# Side-chain swaps in a minibinder against ribosomal silencing factor RsfS

Target, RsfS: MKTRDLLELSLSALNEVKGKDISCLEVSELTDLTDFMVIVTGNTIRQVRALADNLIVSAKRNDVKIIGVEGYSEGDWTLVDLGDLVVHIMLPEARKFYDLEKLWAIHLRADTDQDF

Starting binder: MSEKEKEIEEAIEKFKEMLEKLLPFSKRVPLIIFDLYVHYLHETFGISKEEAAELLYEAVKEEFPEHVKEFEEEVKKIKKR

Every structure and every effect on binding described here comes from computational prediction, and none has been measured.

## Lys14→Met/Met18→Thr

When Lys14→Met/Met18→Thr is applied, contact with the target should strengthen. On the binder's first helix, Met14 gives up lysine's hydrogen bond to the backbone of target Phe97 and lies against both Phe97 and Tyr98. Position 18 trades target Tyr98 and Leu100 for Trp77. Nonpolar methionine plausibly suits these aromatic neighbours, though either swap could be responsible. This candidate becomes the parent, the design on which further swaps are made.

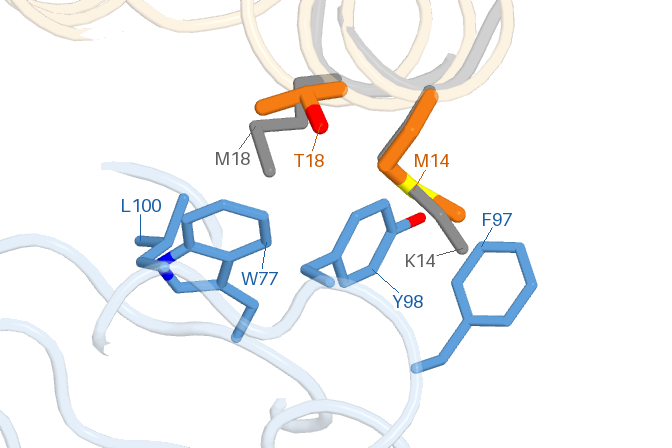
Lys14→Met/Met18→Thr, with old side chains gray, new ones orange, and target Trp77, Phe97, Tyr98 and Leu100 blue. Each close-up shows one of several predicted models, with close polar atoms joined by dashes; only those that persist from model to model count as bonds in the text.

## Lys21→Asp/Leu22→Phe

If the binder takes on Lys21→Asp/Leu22→Phe, its engagement will likely be severely impaired. Binder Lys21 forms salt bridges with target Glu74 and Asp76. Aspartate loses them and brings negative charge toward an acidic patch. Neither its hydrogen bond to target Tyr98 nor Phe22's added contact with target Leu79 appears to compensate, and the parent stays.

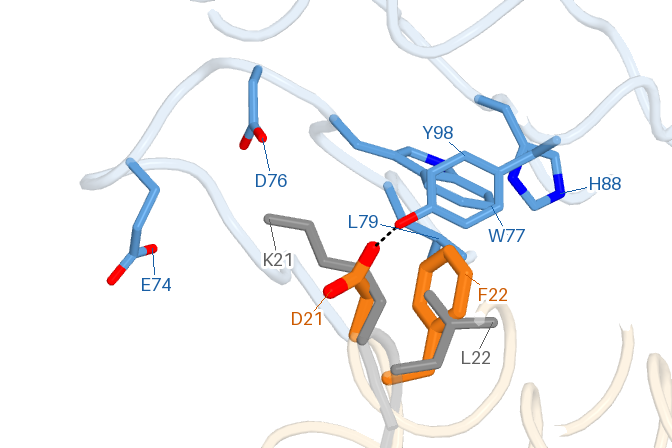
Lys21→Asp/Leu22→Phe beside target Glu74, Asp76, Trp77, Leu79 and Tyr98.

## Val29→Ile/Ile32→Asn/Ile33→Met

With Val29→Ile/Ile32→Asn/Ile33→Met, the modelled association deteriorates. On the binder's second helix, Ile29 adds contact with target Val86, and Met33 settles against target Leu100. Asn32, however, only grazes target Leu33 and Thr34, where isoleucine sat snugly. Losing that nonpolar fit may outweigh the gains. The swaps are dropped.

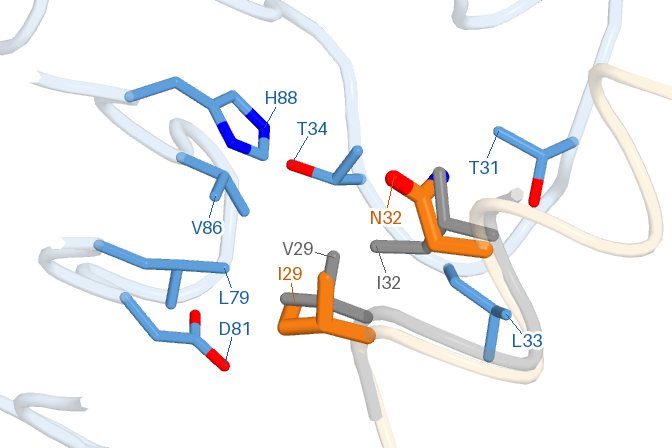
Val29→Ile/Ile32→Asn near target Leu33, Thr34, Leu79 and Val86.

## Pro30→Ala/His39→Asn/Glu50→Ala

Pro30→Ala/His39→Asn/Glu50→Ala raises predicted affinity relative to the parent. Binder Asn39 rests on target Leu30 as histidine did, and positions 30 and 50 make no lasting contact before or after. Contacts elsewhere come and go without explaining the gain. Removing a proline may steady the second helix, but that swap is not isolated. All three carry forward.

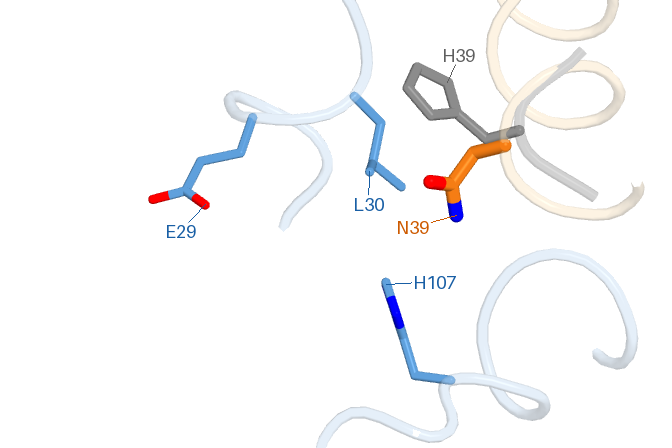
His39→Asn with target Glu29, Leu30 and His107.

## Thr18→Met/Phe25→Leu/Tyr37→Gln

The Thr18→Met/Phe25→Leu/Tyr37→Gln candidate roughly keeps its predicted affinity. Binder Met18 reaches target Leu100 and Leu103, and Leu25 exchanges target Gly71 for Leu79, while Gln37 largely loses tyrosine's contact with target Leu103. These packing changes may cancel, and the parent is retained.

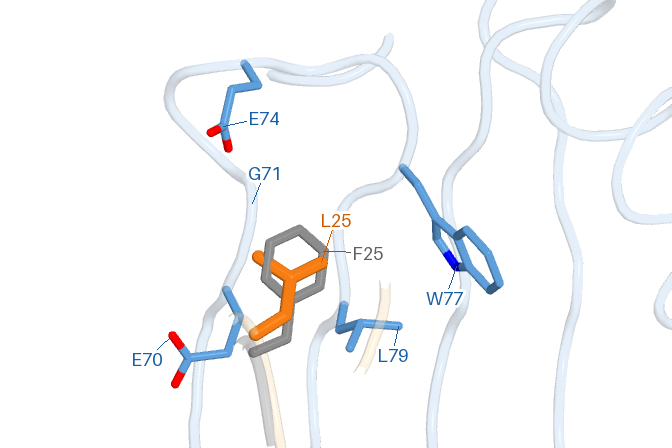
Phe25→Leu near target Glu70, Gly71 and Leu79.

## Glu17→Asp/Ile32→Val/Lys77→Asn

When Glu17→Asp/Ile32→Val/Lys77→Asn is applied, binding should persist about unchanged. Binder Val32, branched and nonpolar like isoleucine, still meets target Leu33 and Thr34, while the shorter Asp17 only brushes target Phe97. Asn77 loses the salt bridge to target Asp32, but binder Arg81 takes it over, perhaps cushioning the loss. The swaps are not kept.

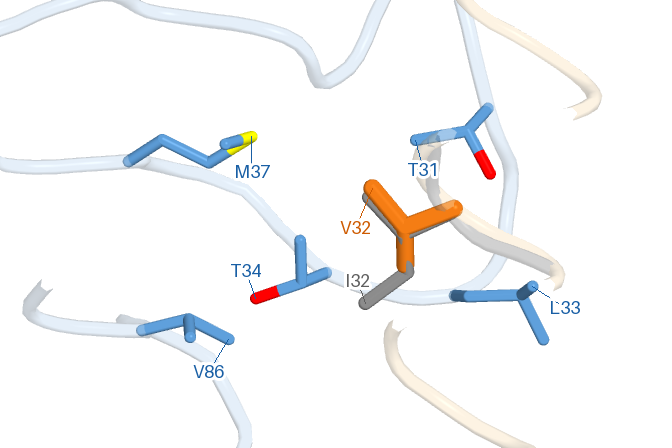
Ile32→Val beside target Leu33, Thr34 and Met37.

## Asn39→Phe/Glu74→Leu/Lys77→Tyr

If the binder adopts Asn39→Phe/Glu74→Leu/Lys77→Tyr, engagement is expected to suffer greatly. Binder Phe39 keeps target Leu30 and adds His107. On the fourth helix, Leu74 removes a like charge near target Asp32, while Tyr77 replaces the salt bridge to that residue with a hydrogen bond. These contacts do not explain so large a fall. The parent stands.

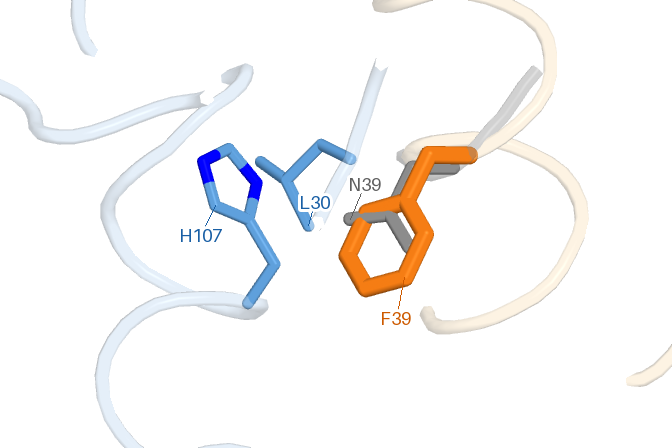
Asn39→Phe with target Leu30 and His107.

## Leu22→Tyr/Tyr37→Phe/Tyr40→Arg

With Leu22→Tyr/Tyr37→Phe/Tyr40→Arg, the computed association worsens sharply. Binder Tyr22 extends beyond target Trp77 to Tyr98 and Leu100, hydrogen bonding to the Tyr98 backbone. But Phe37 leaves target Leu103, and Arg40 abandons the ring's seat on target Lys102, Leu103 and Ile106. The binder shifts, pulling its Met14 off target Phe97 and Tyr98. Lost packing along this target helix is a likely cause, and the candidate is discarded.

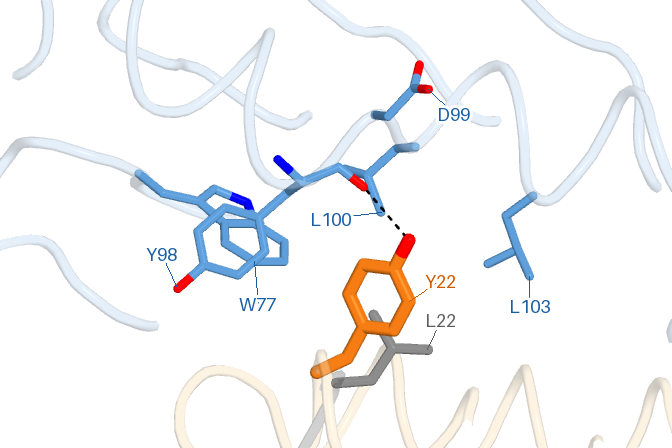
Leu22→Tyr near target Trp77, Tyr98 and Leu100, with the old binder laid onto the new pose.

## Leu31→Gln/Tyr40→Arg/Lys77→Met

Leu31→Gln/Tyr40→Arg/Lys77→Met puts predicted affinity far below the parent's. Binder position 31 stays marginal, Met77 forfeits the bridge to target Asp32, and Arg40 leaves tyrosine's partners for target His107. The pose shifts much as before, which casts suspicion on the shared arginine, probably a poor substitute for a ring on a largely nonpolar surface. Nothing carries forward.

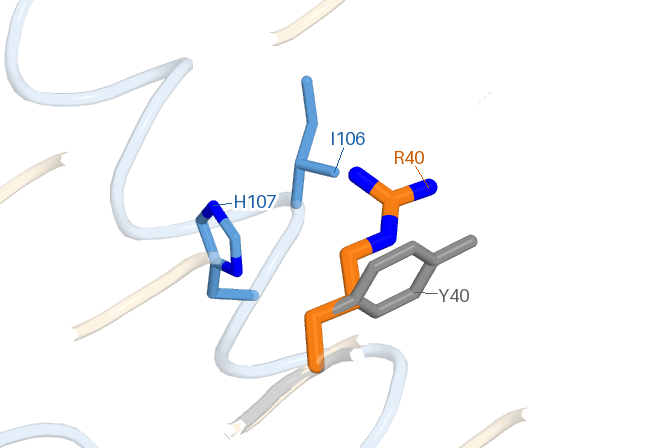
Tyr40→Arg near target Ile106 and His107, with the old binder laid onto the new pose.

## Ile32→Met/Leu36→Lys

The Ile32→Met/Leu36→Lys candidate loses much of its predicted affinity. Binder Leu36 nests among target Val27, Leu30, Met37, Leu103 and Trp104, of which lysine retains only Leu30 and Trp104. Met32 also reaches target Trp104, and the pose shifts again. The cost of burying a charge in a hydrophobic pocket is the likeliest explanation. The parent remains.

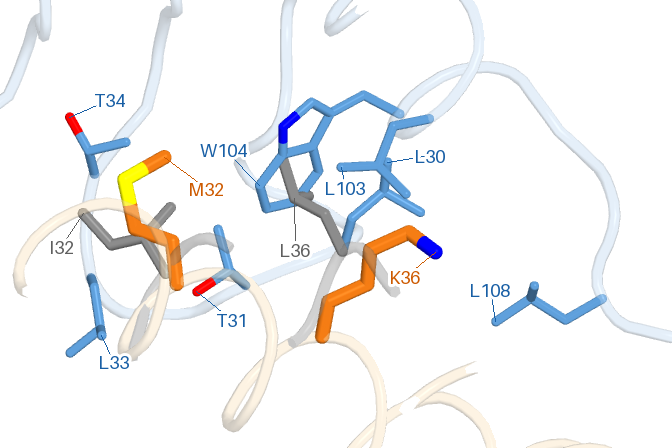
Ile32→Met/Leu36→Lys among target Leu30, Leu33, Leu103 and Trp104.

## Ala11→Glu/Phe25→Met/Lys27→Val

When Ala11→Glu/Phe25→Met/Lys27→Val is applied, binding should strengthen. Binder Glu11 forms a salt bridge with target Lys102, where alanine had no steady partner. Flexible Met25 keeps target Glu70 and trades Gly71 for the hydrophobic Trp77 and Leu79, while position 27 stays off the interface. Both charge pairing and packing may contribute. This candidate becomes the parent.

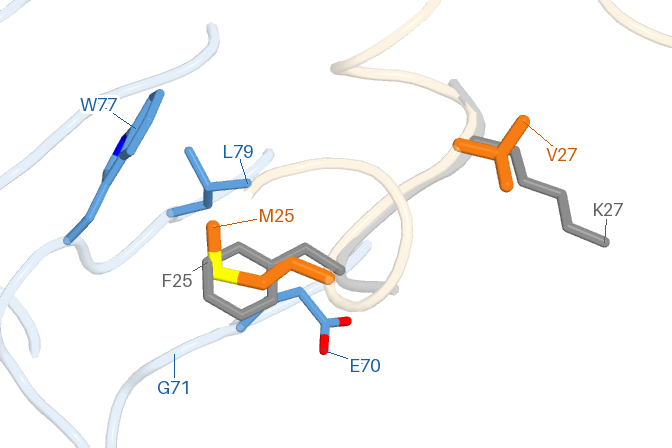
Phe25→Met/Lys27→Val with target Glu70, Gly71, Trp77 and Leu79.

## Asp35→Lys/Asn39→Ile

If the binder takes on Asp35→Lys/Asn39→Ile, engagement will likely be impaired. Binder Lys35 keeps the hydrogen bond to target Thr31 and turns a like-charge pairing with target Asp32 into a salt bridge, and Ile39 adds target Ile106. Yet binder Lys77 loses its own bridge to that aspartate, and Leu36 parts from target Trp104. The new ion pair may merely displace an existing one. Both swaps are dropped.

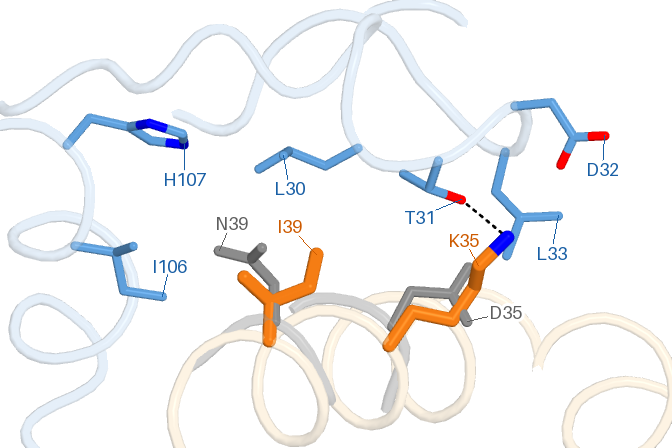
Asp35→Lys/Asn39→Ile beside target Leu30, Thr31, Asp32 and Ile106.

## Met25→Lys/Leu31→Ala/Asp35→Leu

With Met25→Lys/Leu31→Ala/Asp35→Leu, the modelled association deteriorates severely. Binder Lys25 stays against target Glu70 but releases Trp77 and Leu79, and the Leu35 side chain cannot hydrogen bond to target Thr31. Position 31 remains peripheral. Charge where packing was, and a nonpolar group where a hydrogen bond was, may both hurt. The parent is kept.

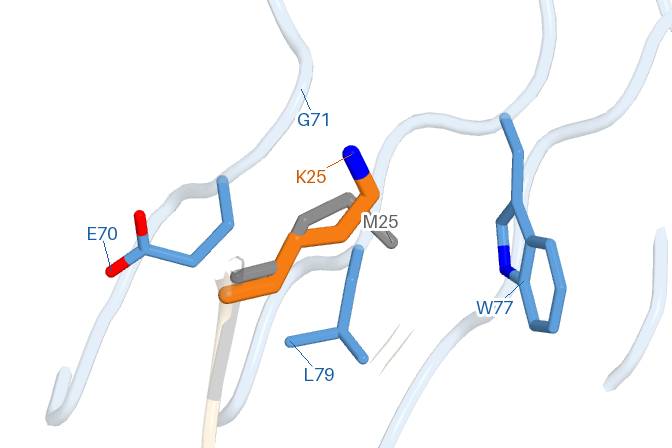
Met25→Lys near target Glu70, Trp77 and Leu79.

## Leu22→Glu/Ser26→Ala/Glu74→Asp

Leu22→Glu/Ser26→Ala/Glu74→Asp greatly decreases predicted affinity. The candidate cannot be placed reliably on the target, so its contacts are unknown. In the parent, Leu22 lies on target Trp77 and Leu79, Ser26 skims the surface, and Glu74 sits near target Asp32. A carboxylate at the hydrophobic position 22 is the most plausible culprit. The swaps are set aside.

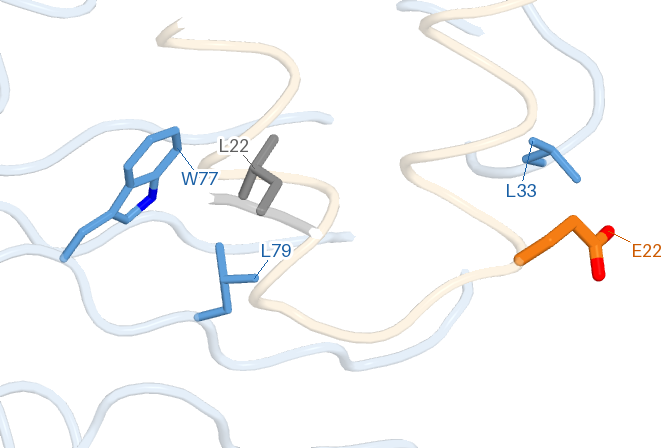
Leu22→Glu near target Leu33, Trp77 and Leu79, with the candidate laid onto the parent's pose.

## Glu11→Val/Leu22→Ile/Tyr40→Trp

The Glu11→Val/Leu22→Ile/Tyr40→Trp candidate loses predicted affinity. Binder Val11 gives up the bridge to target Lys102, while Ile22 keeps leucine's partners and Trp40 adds target Ile106. Binder Met25, Ile33 and Leu36 lose target Trp77, Leu103 and Trp104, respectively, suggesting that the altered shapes disturb neighbouring packing. The parent stays.

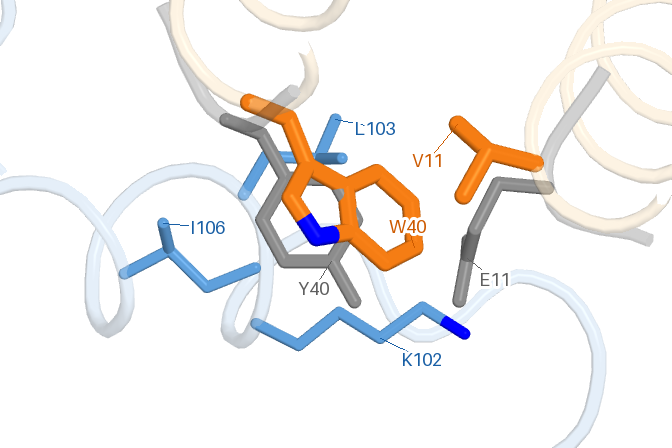
Glu11→Val/Tyr40→Trp with target Lys102, Leu103 and Ile106.

## Glu51→Lys/Lys76→Glu

When Glu51→Lys/Lys76→Glu is applied, binding should remain about the same. These charge reversals, on the binder's third and fourth helices, make no lasting target contact before or after, which probably explains their neutrality. They are not adopted.

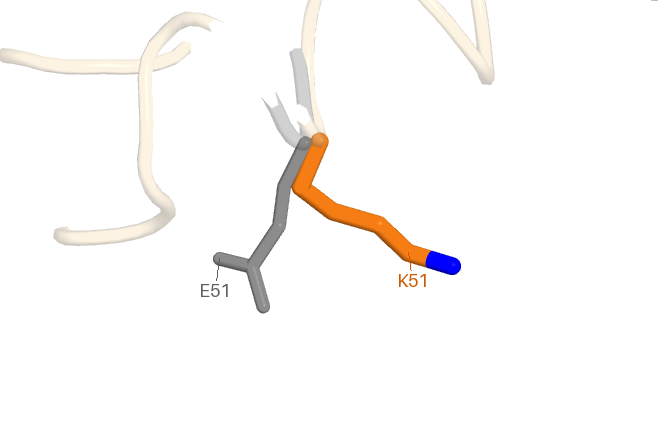
Glu51→Lys, with no target residue close enough to be drawn.

## The resulting design and the target's preferences

The best design carries Ala11→Glu/Lys14→Met/Met18→Thr/Phe25→Met/Lys27→Val/Pro30→Ala/His39→Asn/Glu50→Ala. Its interface is modelled with confidence, and it is predicted to bind far better than the starting binder.

Final binder: MSEKEKEIEEEIEMFKETLEKLLPMSVRVALIIFDLYVNYLHETFGISKAEAAELLYEAVKEEFPEHVKEFEEEVKKIKKR

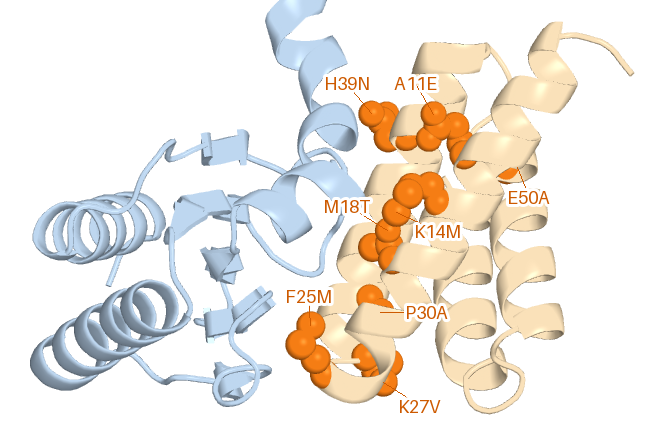
The final complex, with the target pale blue, the binder pale orange and side chains that differ from the start as orange spheres.

The predictions favor a nonpolar core on the binder's first two helices, although the swaps come in groups and each position's role is inferred. Leu36 fills the pocket around target Met37 and Trp104, Leu22 and Met25 cover target Trp77 and Leu79, and Met14 lies on target Phe97 and Tyr98. Position 32 suits isoleucine or valine, and position 40 suits tyrosine against target Lys102 and Leu103.

Around this core they favor matched polar groups: binder Glu11 with target Lys102, Lys21 with target Glu74 and Asp76, and Asp35 with target Thr31. Binder Arg28, never swapped, pairs with target Asp81, and a basic residue on the fourth helix meets target Asp32. The predictions disfavor charge at binder positions 22, 25, 36 and 40, an acid at 21 and, more tentatively, bulky hydrophobic residues at 39. An added contact appears to be worth little when it displaces an established one.